Designing a nanobody against a bacterial methyltransferase domain

The target is a bacterial methyltransferase domain protein, and the binder is a nanobody (VHH) of 113 residues.

Target sequence: MPATPILSDTFDAILCIHVLEHIQEDRKAIHELYRILKPGGWAGISVPIRLDQKTYEDPSITLPEERERAFGETVHVRYYGYDLVDRLSEAGFHVQMYPGKEVDELSRQKYGLRDDENIFYCTKC

Starting nanobody: DVQLVESGGGLVQPGGSLRLSCAASESIANIYYMAWYRQGPGEQRELVAVIENDGKITYADSVKGRFTISRDNAKNMVYLLMSNLRPEDTAVYYCNRLTNAPWGQGTQVTVSS

A model of the two together, with the target as the first chain:
């Protein structure tokens, strides 16, 4: 059975938790999140992030041990920094950041969110 | 949208100090993250400091120990006290939230002997 593409303006809400740091073309993935959300829809995005630096990427780092040293996990391809807001806004999102501790306990348990995570609440107008 | 107006920049000698101010048009009490950014000549805008509503502060490595961010929610003000200034601190300084809200005009800081 052939796969069909996801149509534009389809979802009211998307959660994208600990996903983007695995994707080489993360900007393309972010643009797709924007496209498939309905106007008025939102995406909740969380990744390992450090606010005191810009995003670190090095395409020459491909070996799992090197990735773990550079990005913190063997399967990560970047370590996000404060400029993740810019990547999200390039796709058209309005972006707000919340600490994980501001998310209700049931949602944190359901989605595996830690108190010290940063949650990007991204809306499509 | 909250409007943010930066002020307090100027020309200073290396080793000097300045205090930047950011006046908000609305209450900042419910804004979790307030930040200072800067953009040097020919450079991209970079984060300098973040202050959270609970008092947690993060500084860029390049300014740690020299700059102090603070917020006064009662006055709707955010401040950046800059000490021991260096020529590489020369930039237009902007106040913003960790959102993609519109940027203000900024305030120019020039460190030159």
């Amino acid at each position: 059975m052939p796969a069909t593409p996801i149509l534009s303006d389809t979802f009211d809400a998307i959660l994208c938790i600990h996903v983007l740091e695995h994707i080489q073309e993360d900007r393309k993935a972010i643009h797709e999140l924007y496209r498939i959300l309905k106007p008025g829809g939102w995406a909740g995005i969380s990744v390992p992030i450090r606010l005191d630096q810009k995003t670190y990427e090095d395409p020459s780092i491909t070996l799992p041990e090197e990735r773990e040293r550079a990005f913190g996990e063997t399967v990560h391809v970047r370590y996000y920094g404060y400029d993740l807001v810019d990547r999200l806004s390039e796709a058209g999102f309005h972006v707000q950041m919340y600490p994980g501790k501001e998310v209700d306990e049931l949602s944190r348990q359901k989605y595996g969110l830690r108190d010290d995570e940063n949650i990007f609440y991204c809306t499509k107008c | 949208d909250v409007q943010l107006v930066e002020s307090g920049g100027g020309l200073v000698q290396p080793g000097g100090s300045l205090r930047l101010s950011c006046a908000a048009s609305e209450s900042i009490a419910n804004i979790y993250y307030m930040a200072w950014y800067r953009q040097g000549p020919g450079e991209q805008r970079e984060l300098v400091a973040v202050i959270e509503n609970d008092g947690k502060i993060t500084y860029a490595d390049s300014v740690k120990g020299r700059f102090t961010i603070s917020r006064d929610n009662a006055k709707n003000m955010v401040y950046l006290l800059m000490s021991n200034l260096r020529p590489e601190d020369t930039a237009v300084y902007y106040c913003n939230r960790l959102t993609n809200a519109p940027w203000g005009q900024g305030t120019q800081v020039t460190v030159s002997s």

The site centres on the target's strand from H94 to P99. Around it lie strand residue N118, helix residues Y82, V85, S89, K101 and E102, and loop residues including L51 to K54 and F93. Numbering is sequential along each chain, with no antibody scheme applied.

All structures and binding outcomes here come from computation, not measurement. Each round makes one mutation in the template, the best nanobody so far, and compares the two.

Round 1. Q: Is Y33M, in CDR1, expected to increase the nanobody's affinity for the target? A: No, a decrease is expected. The binder's Y33 rests against target M97, Y98 and P99 and hydrogen-bonds to N118. With methionine, the complex cannot be modelled reliably. A flexible chain is probably a poor substitute for a flat ring on this patch. The template stays.

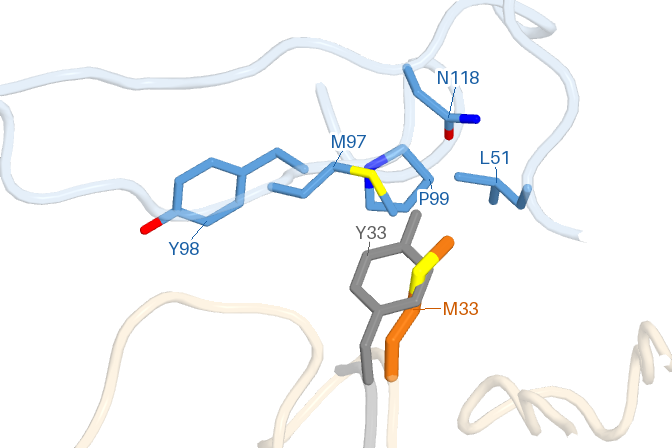
Y33M beside target L51, M97, Y98, P99 and N118, with the old side chain gray, the new one orange and target residues blue, as in the other close-ups. These views use one predicted model apiece and draw its polar contacts as dashes; the description keeps to bonds found in a majority of the models.

Round 2. Q: Should I expect Y32D, also in CDR1, to boost binding? A: No, expect a decline. The binder's Y32 leans on target E102, and the aspartate variant has no dependable placement. Bringing one negative charge toward another is a plausible cause. The tyrosine remains.

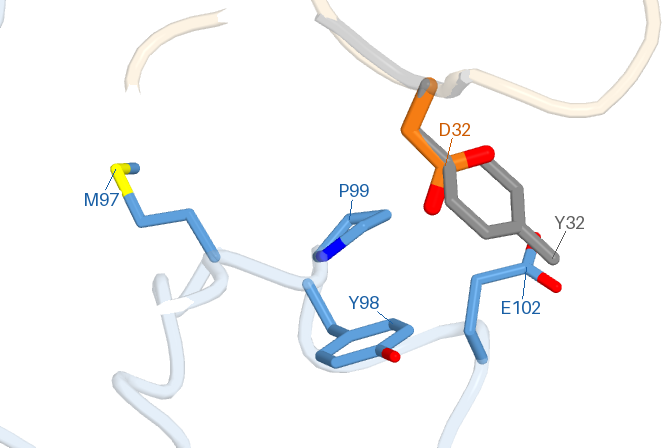
Y32D, laid onto the template's pose, near target M97, Y98, P99 and E102.

Round 3. Q: Is the Y59R variant, altered in CDR2, predicted to be a stronger or weaker binder than the template? A: Neither, about on par with it. Tyrosine and arginine both only graze target D52. Arginine could in principle pair with that aspartate, but no salt bridge appears. The mutation is not kept.

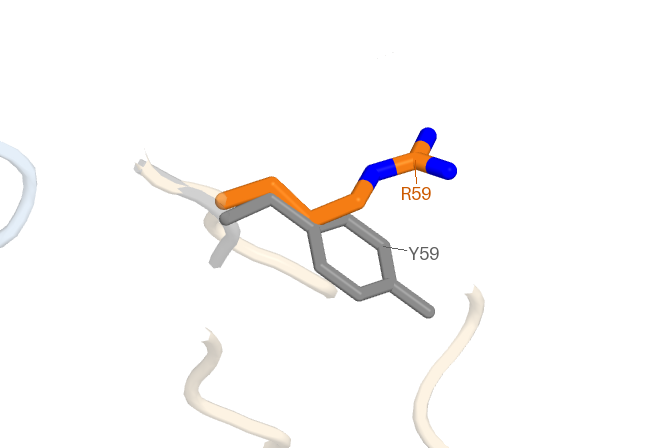
Y59R, with no target residue near enough to be drawn.

Round 4. Q: Is Y33F expected to be affinity-enhancing or affinity-reducing? A: Expected to be enhancing. Removing the hydroxyl costs the hydrogen bond to target N118, but the ring stays against M97, Y98 and P99 and now also meets L51. These neighbours are largely nonpolar, which suggests that the ring matters more than the hydrogen bond. Y33F enters the template.

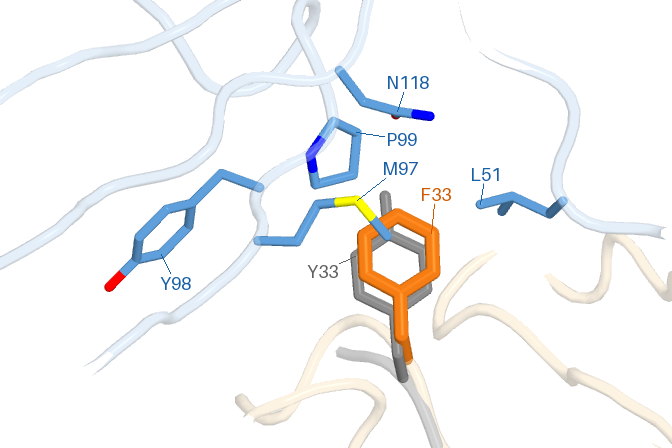
Y33F among target L51, M97, Y98, P99 and N118.

Round 5. Q: Will D54S, in CDR2, let the binder engage the target more strongly? A: No, about as strongly, by prediction. The binder's D54 forms a salt bridge with target K101, which serine hardly reaches. The bridge seems to add little, as often happens when water competes for both charges. The template keeps D54.

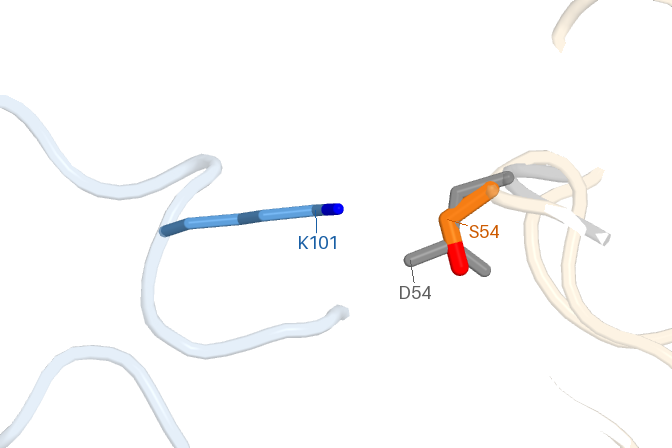
D54S next to target K101.

Round 6. Q: Is the predicted effect of Y32E on binding best classed as increased, decreased or unchanged? A: Decreased. In this template, the binder's Y32 lies against target Y98, P99 and E102. Glutamate retains P99 and gains a salt bridge to target K101, but loses Y98 and puts its charge close to E102. Repulsion may outweigh the new bridge, in keeping with the aspartate result. Y32E is dropped.

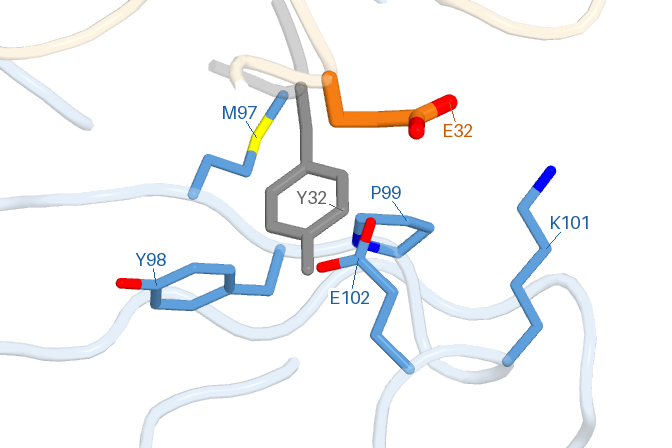
Y32E near target M97, Y98, P99, K101 and E102.

Round 7. Q: Is F33I expected to increase affinity for the target? A: No, a large decrease is expected. The binder's F33 covers target L51, M97, Y98 and P99, whereas isoleucine yields no trustworthy model of the complex. Being hydrophobic is apparently not enough: a short, branched side chain lacks the reach and flat face of a ring. F33 stays.

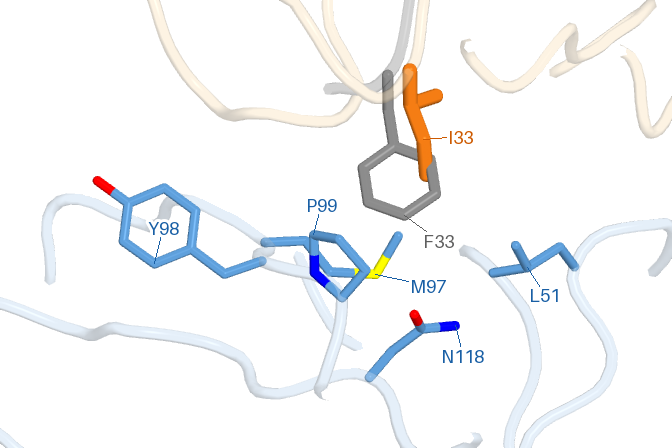
F33I with target L51, M97, Y98, P99 and N118.

Round 8. Q: Should I expect F33T to boost binding? A: No, expect a steep decline. Threonine is branched like isoleucine, but smaller and partly polar, and the nanobody's position again becomes uncertain. It probably leaves bare much of the target patch that phenylalanine covers, from L51 across to P99. The template is unchanged.

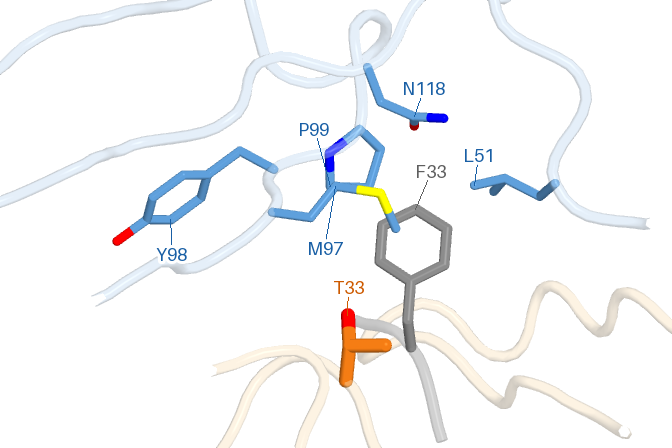
F33T facing target L51, M97, Y98, P99 and N118.

Round 9. Q: Is the Y32S variant predicted to be a stronger or weaker binder than the template? A: Neither, the two are about level. Serine gives up the tyrosine's contact with target Y98, but still touches P99 and hydrogen-bonds to E102. Since a small neutral residue is tolerated, the trouble with aspartate and glutamate is more likely their charge than the missing ring. Y32 is retained.

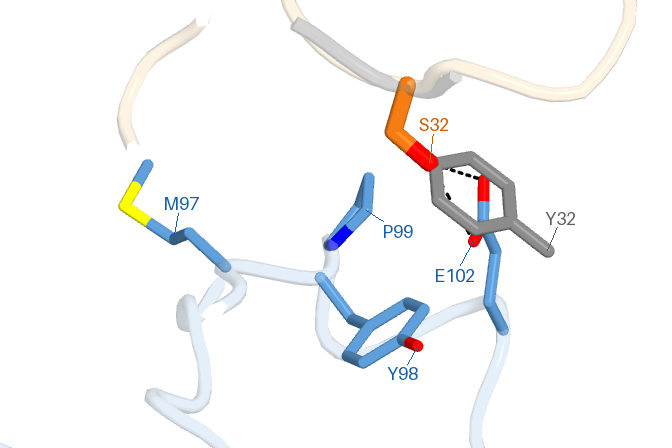
Y32S beside target M97, Y98, P99 and E102.

Round 10. Q: Is A101R, in CDR3, expected to be affinity-enhancing or affinity-reducing? A: Expected to be strongly enhancing. The alanine has no consistent contact with the target. Arginine lies along target H94 and hydrogen-bonds to the backbone of F93, while its own backbone bonds to H94. Its length and hydrogen-bond donors seem well suited to this end of the strand.

The rest of the interface shifts too. Binder Y32 exchanges target Y98 for K101, binder L47 meets target L51, and the backbone of binder R97 bonds to target Q96. Two hydrogen bonds disappear, from binder Q44 to target K54 and from the backbone of binder L47 to target Y82. A101R joins the template.

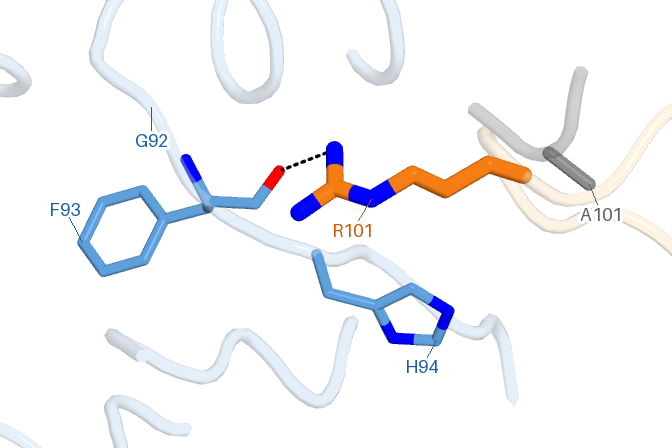
A101R alongside target G92, F93 and H94.

Round 11. Q: Will L98N, in CDR3, let the binder engage the target more strongly? A: No, far less strongly, according to the prediction. The binder's L98 sits against target M97, and its backbone hydrogen-bonds to Q96 and to the backbone of M97. With asparagine, no convincing complex emerges. A polar amide probably fits badly against methionine and may unsettle the backbone pairing. L98N is set aside.

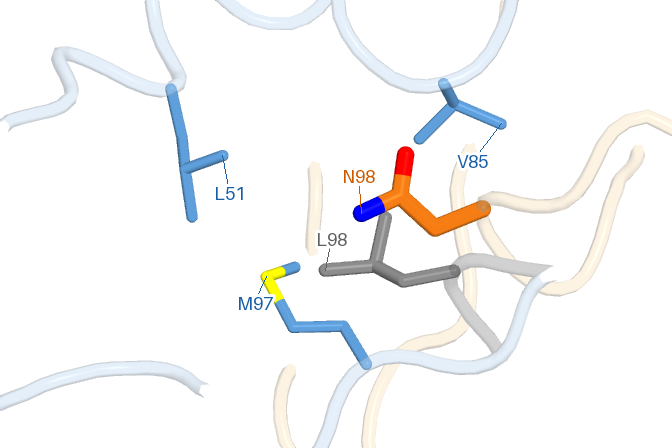
L98N near target L51, V85 and M97.

Round 12. Q: In the present template, is the predicted effect of Y32D on binding increased, decreased or unchanged? A: Decreased, by a wide margin. The binder's Y32 now touches target P99, K101 and E102 and hydrogen-bonds to K101. Aspartate holds on to P99 alone and brings its charge near E102. Elsewhere, binder L47 loses target L51, and binder R97 and L98 lose their backbone bonds to target Q96. Repulsion at this spot may therefore disturb the wider interface. Y32 stays.

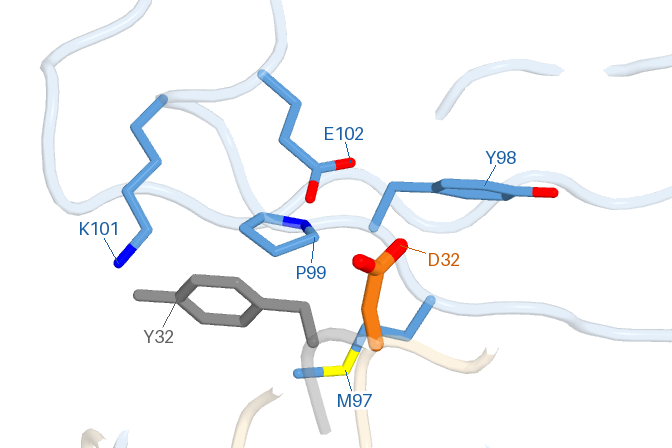
Y32D with target M97, Y98, P99, K101 and E102.

Round 13. Q: Is N100K, in CDR3, expected to increase affinity for the target? A: No, a sharp decrease is expected. The binder's N100 nestles against target S89, H94 and V95. It hydrogen-bonds to S89 and to the backbones of F93 and V95, and its own backbone also pairs with V95. The lysine variant cannot be placed with any certainty. Asparagine's compact amide both donates and accepts hydrogen bonds, which a long, donor-only side chain is unlikely to mimic. N100 remains.

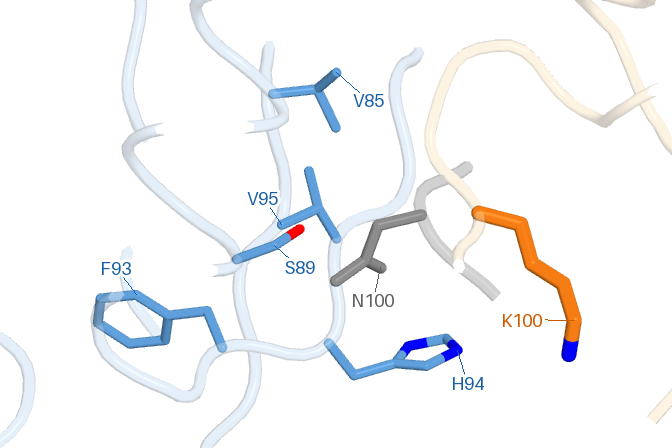
N100K among target V85, S89, F93, H94 and V95.

Round 14. Q: Should I expect F33N to boost binding? A: No, expect a large decline. In this template, the binder's F33 contacts target M97, Y98 and P99. Asparagine leaves the binding arrangement unresolved, presumably because a small polar group cannot cover that surface. Like the other non-aromatic residues tried here, it is not carried forward.

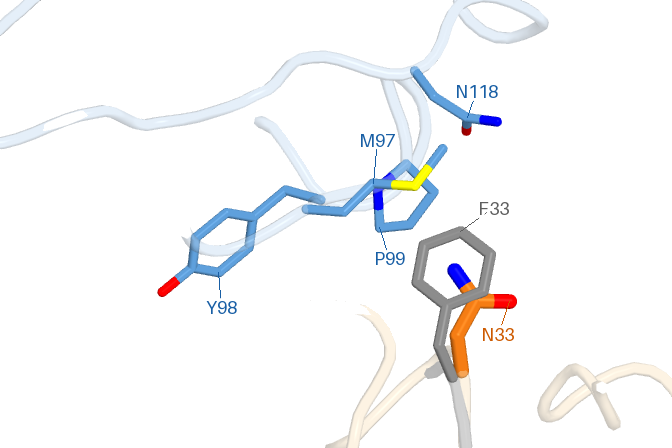
F33N, laid onto the template's pose, near target M97, Y98, P99 and N118.

Round 15. Q: Is the N100F variant predicted to be a stronger or weaker binder than the template? A: Much weaker. No reliable complex is obtained. Phenylalanine's side chain cannot reproduce the asparagine's hydrogen bonds around target S89, F93 and V95, and it may be too bulky. Taken with the lysine result, this points to a snug polar niche. The template keeps N100.

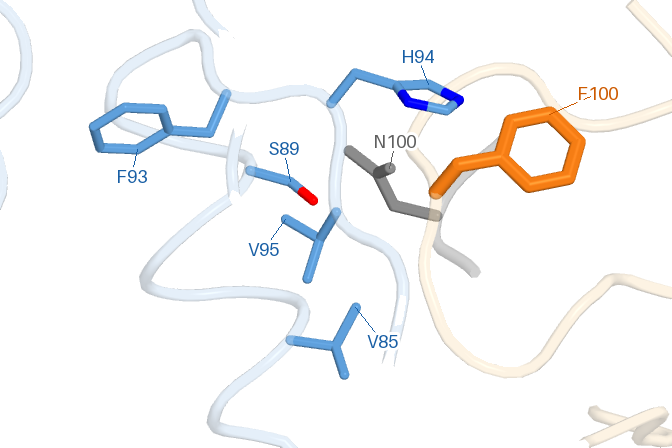
N100F beside target V85, S89, F93, H94 and V95.

Round 16. Q: Is R101E expected to be affinity-enhancing or affinity-reducing? A: Expected to be reducing. Glutamate still lies against target H94 and keeps the backbone bond to it, but the bond to the backbone of F93 is gone. This fits a need for a donor, since a carboxylate cannot donate to a backbone carbonyl. Binder L98 also loses its backbone bond to target Q96, and binder N100 its bond to target S89. The arginine stays.

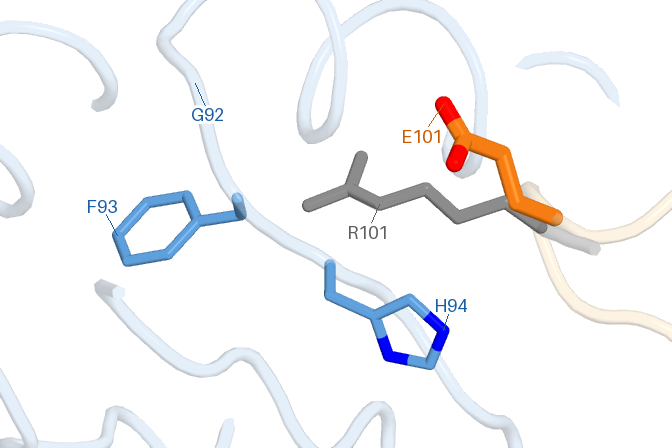
R101E next to target G92, F93 and H94.

Round 17. Q: Will Y59I, in CDR2, let the binder engage the target more strongly? A: Yes, more strongly, by prediction. Isoleucine only brushes target D52, as tyrosine does, so its own contacts do not explain the gain. Nearby, the binder's framework residue D61 gains a hydrogen bond to target Q53 and a backbone-to-backbone bond with D52. Isoleucine may help this stretch settle against the target loop in a way that tyrosine and arginine do not. Y59I enters the template.

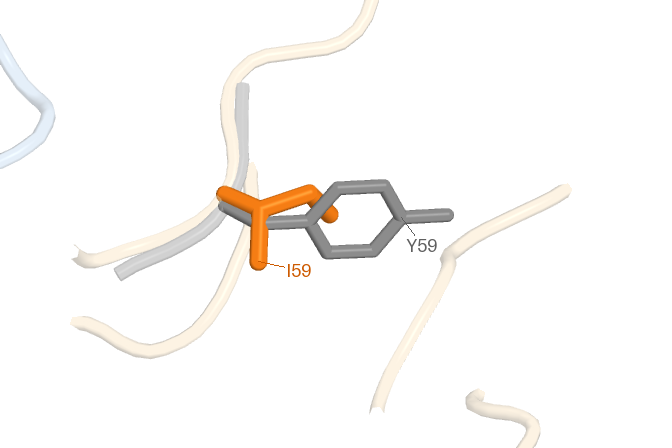
Y59I, with no target residue within drawing range.

Round 18. Q: Is the predicted effect of L98I on binding best classed as increased, decreased or unchanged? A: Increased. Isoleucine preserves the leucine's contact with target M97 and its backbone bonds to Q96 and M97, while binder L47 loses touch with target L51. The contacts offer no clear reason for the gain. One possibility is that isoleucine, nonpolar like leucine but branched nearer the backbone, favors the extended shape needed to pair with a strand. L98I is kept.

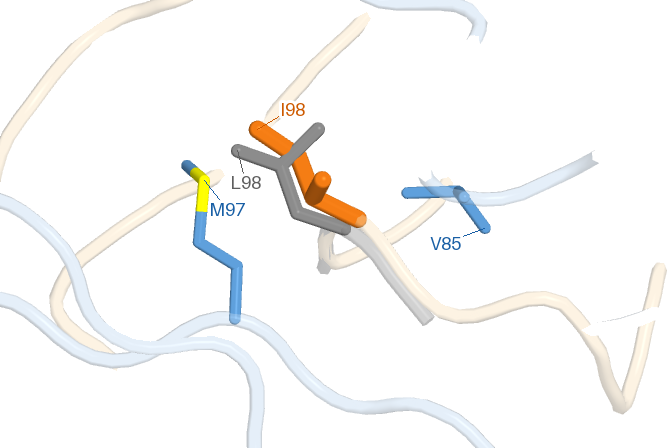
L98I near target V85 and M97.

The best design overall carries Y33F, Y59I, L98I and A101R. It is predicted to bind far better than the starting nanobody, and its interface is modelled with confidence.

Final nanobody: DVQLVESGGGLVQPGGSLRLSCAASESIANIYFMAWYRQGPGEQRELVAVIENDGKITIADSVKGRFTISRDNAKNMVYLLMSNLRPEDTAVYYCNRITNRPWGQGTQVTVSS

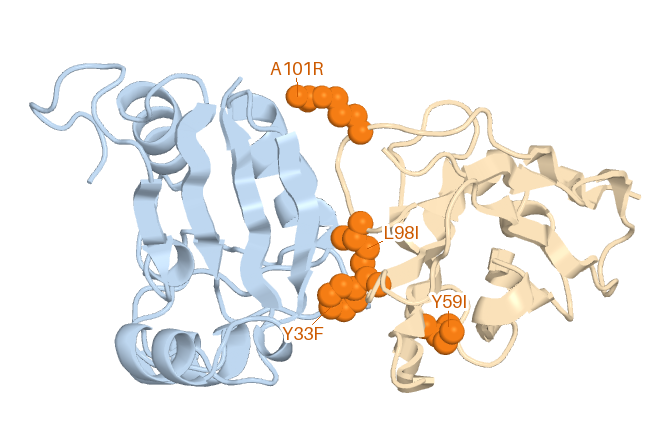
The whole final complex, with the target pale blue, the binder pale orange and the side chains that differ from the start as orange spheres.

What the target wants from a binder

The predictions favor a CDR3 that runs along target F93 to M97 and hydrogen-bonds to its backbone. Binder R97 and T99 take part, though neither is varied here. Binder position 98 does best with a nonpolar side chain against target M97, isoleucine ahead of leucine. Position 100 favors asparagine for the niche at target S89, F93 and V95. Position 101 favors arginine, which reaches the target's F93 backbone and gives the largest predicted gain.

In CDR1, the predictions favor an aromatic ring at binder position 33 over target M97, Y98 and P99, phenylalanine ahead of tyrosine. Position 32 accepts neutral tyrosine or serine. In CDR2, isoleucine is preferred at 59, probably for an indirect reason, and the salt bridge from binder D54 appears dispensable.

The choices to avoid, on these predictions, are a negative charge at binder position 32 beside target E102, non-aromatic residues at 33, polar asparagine at 98, long or bulky replacements at 100, and glutamate in place of arginine at 101.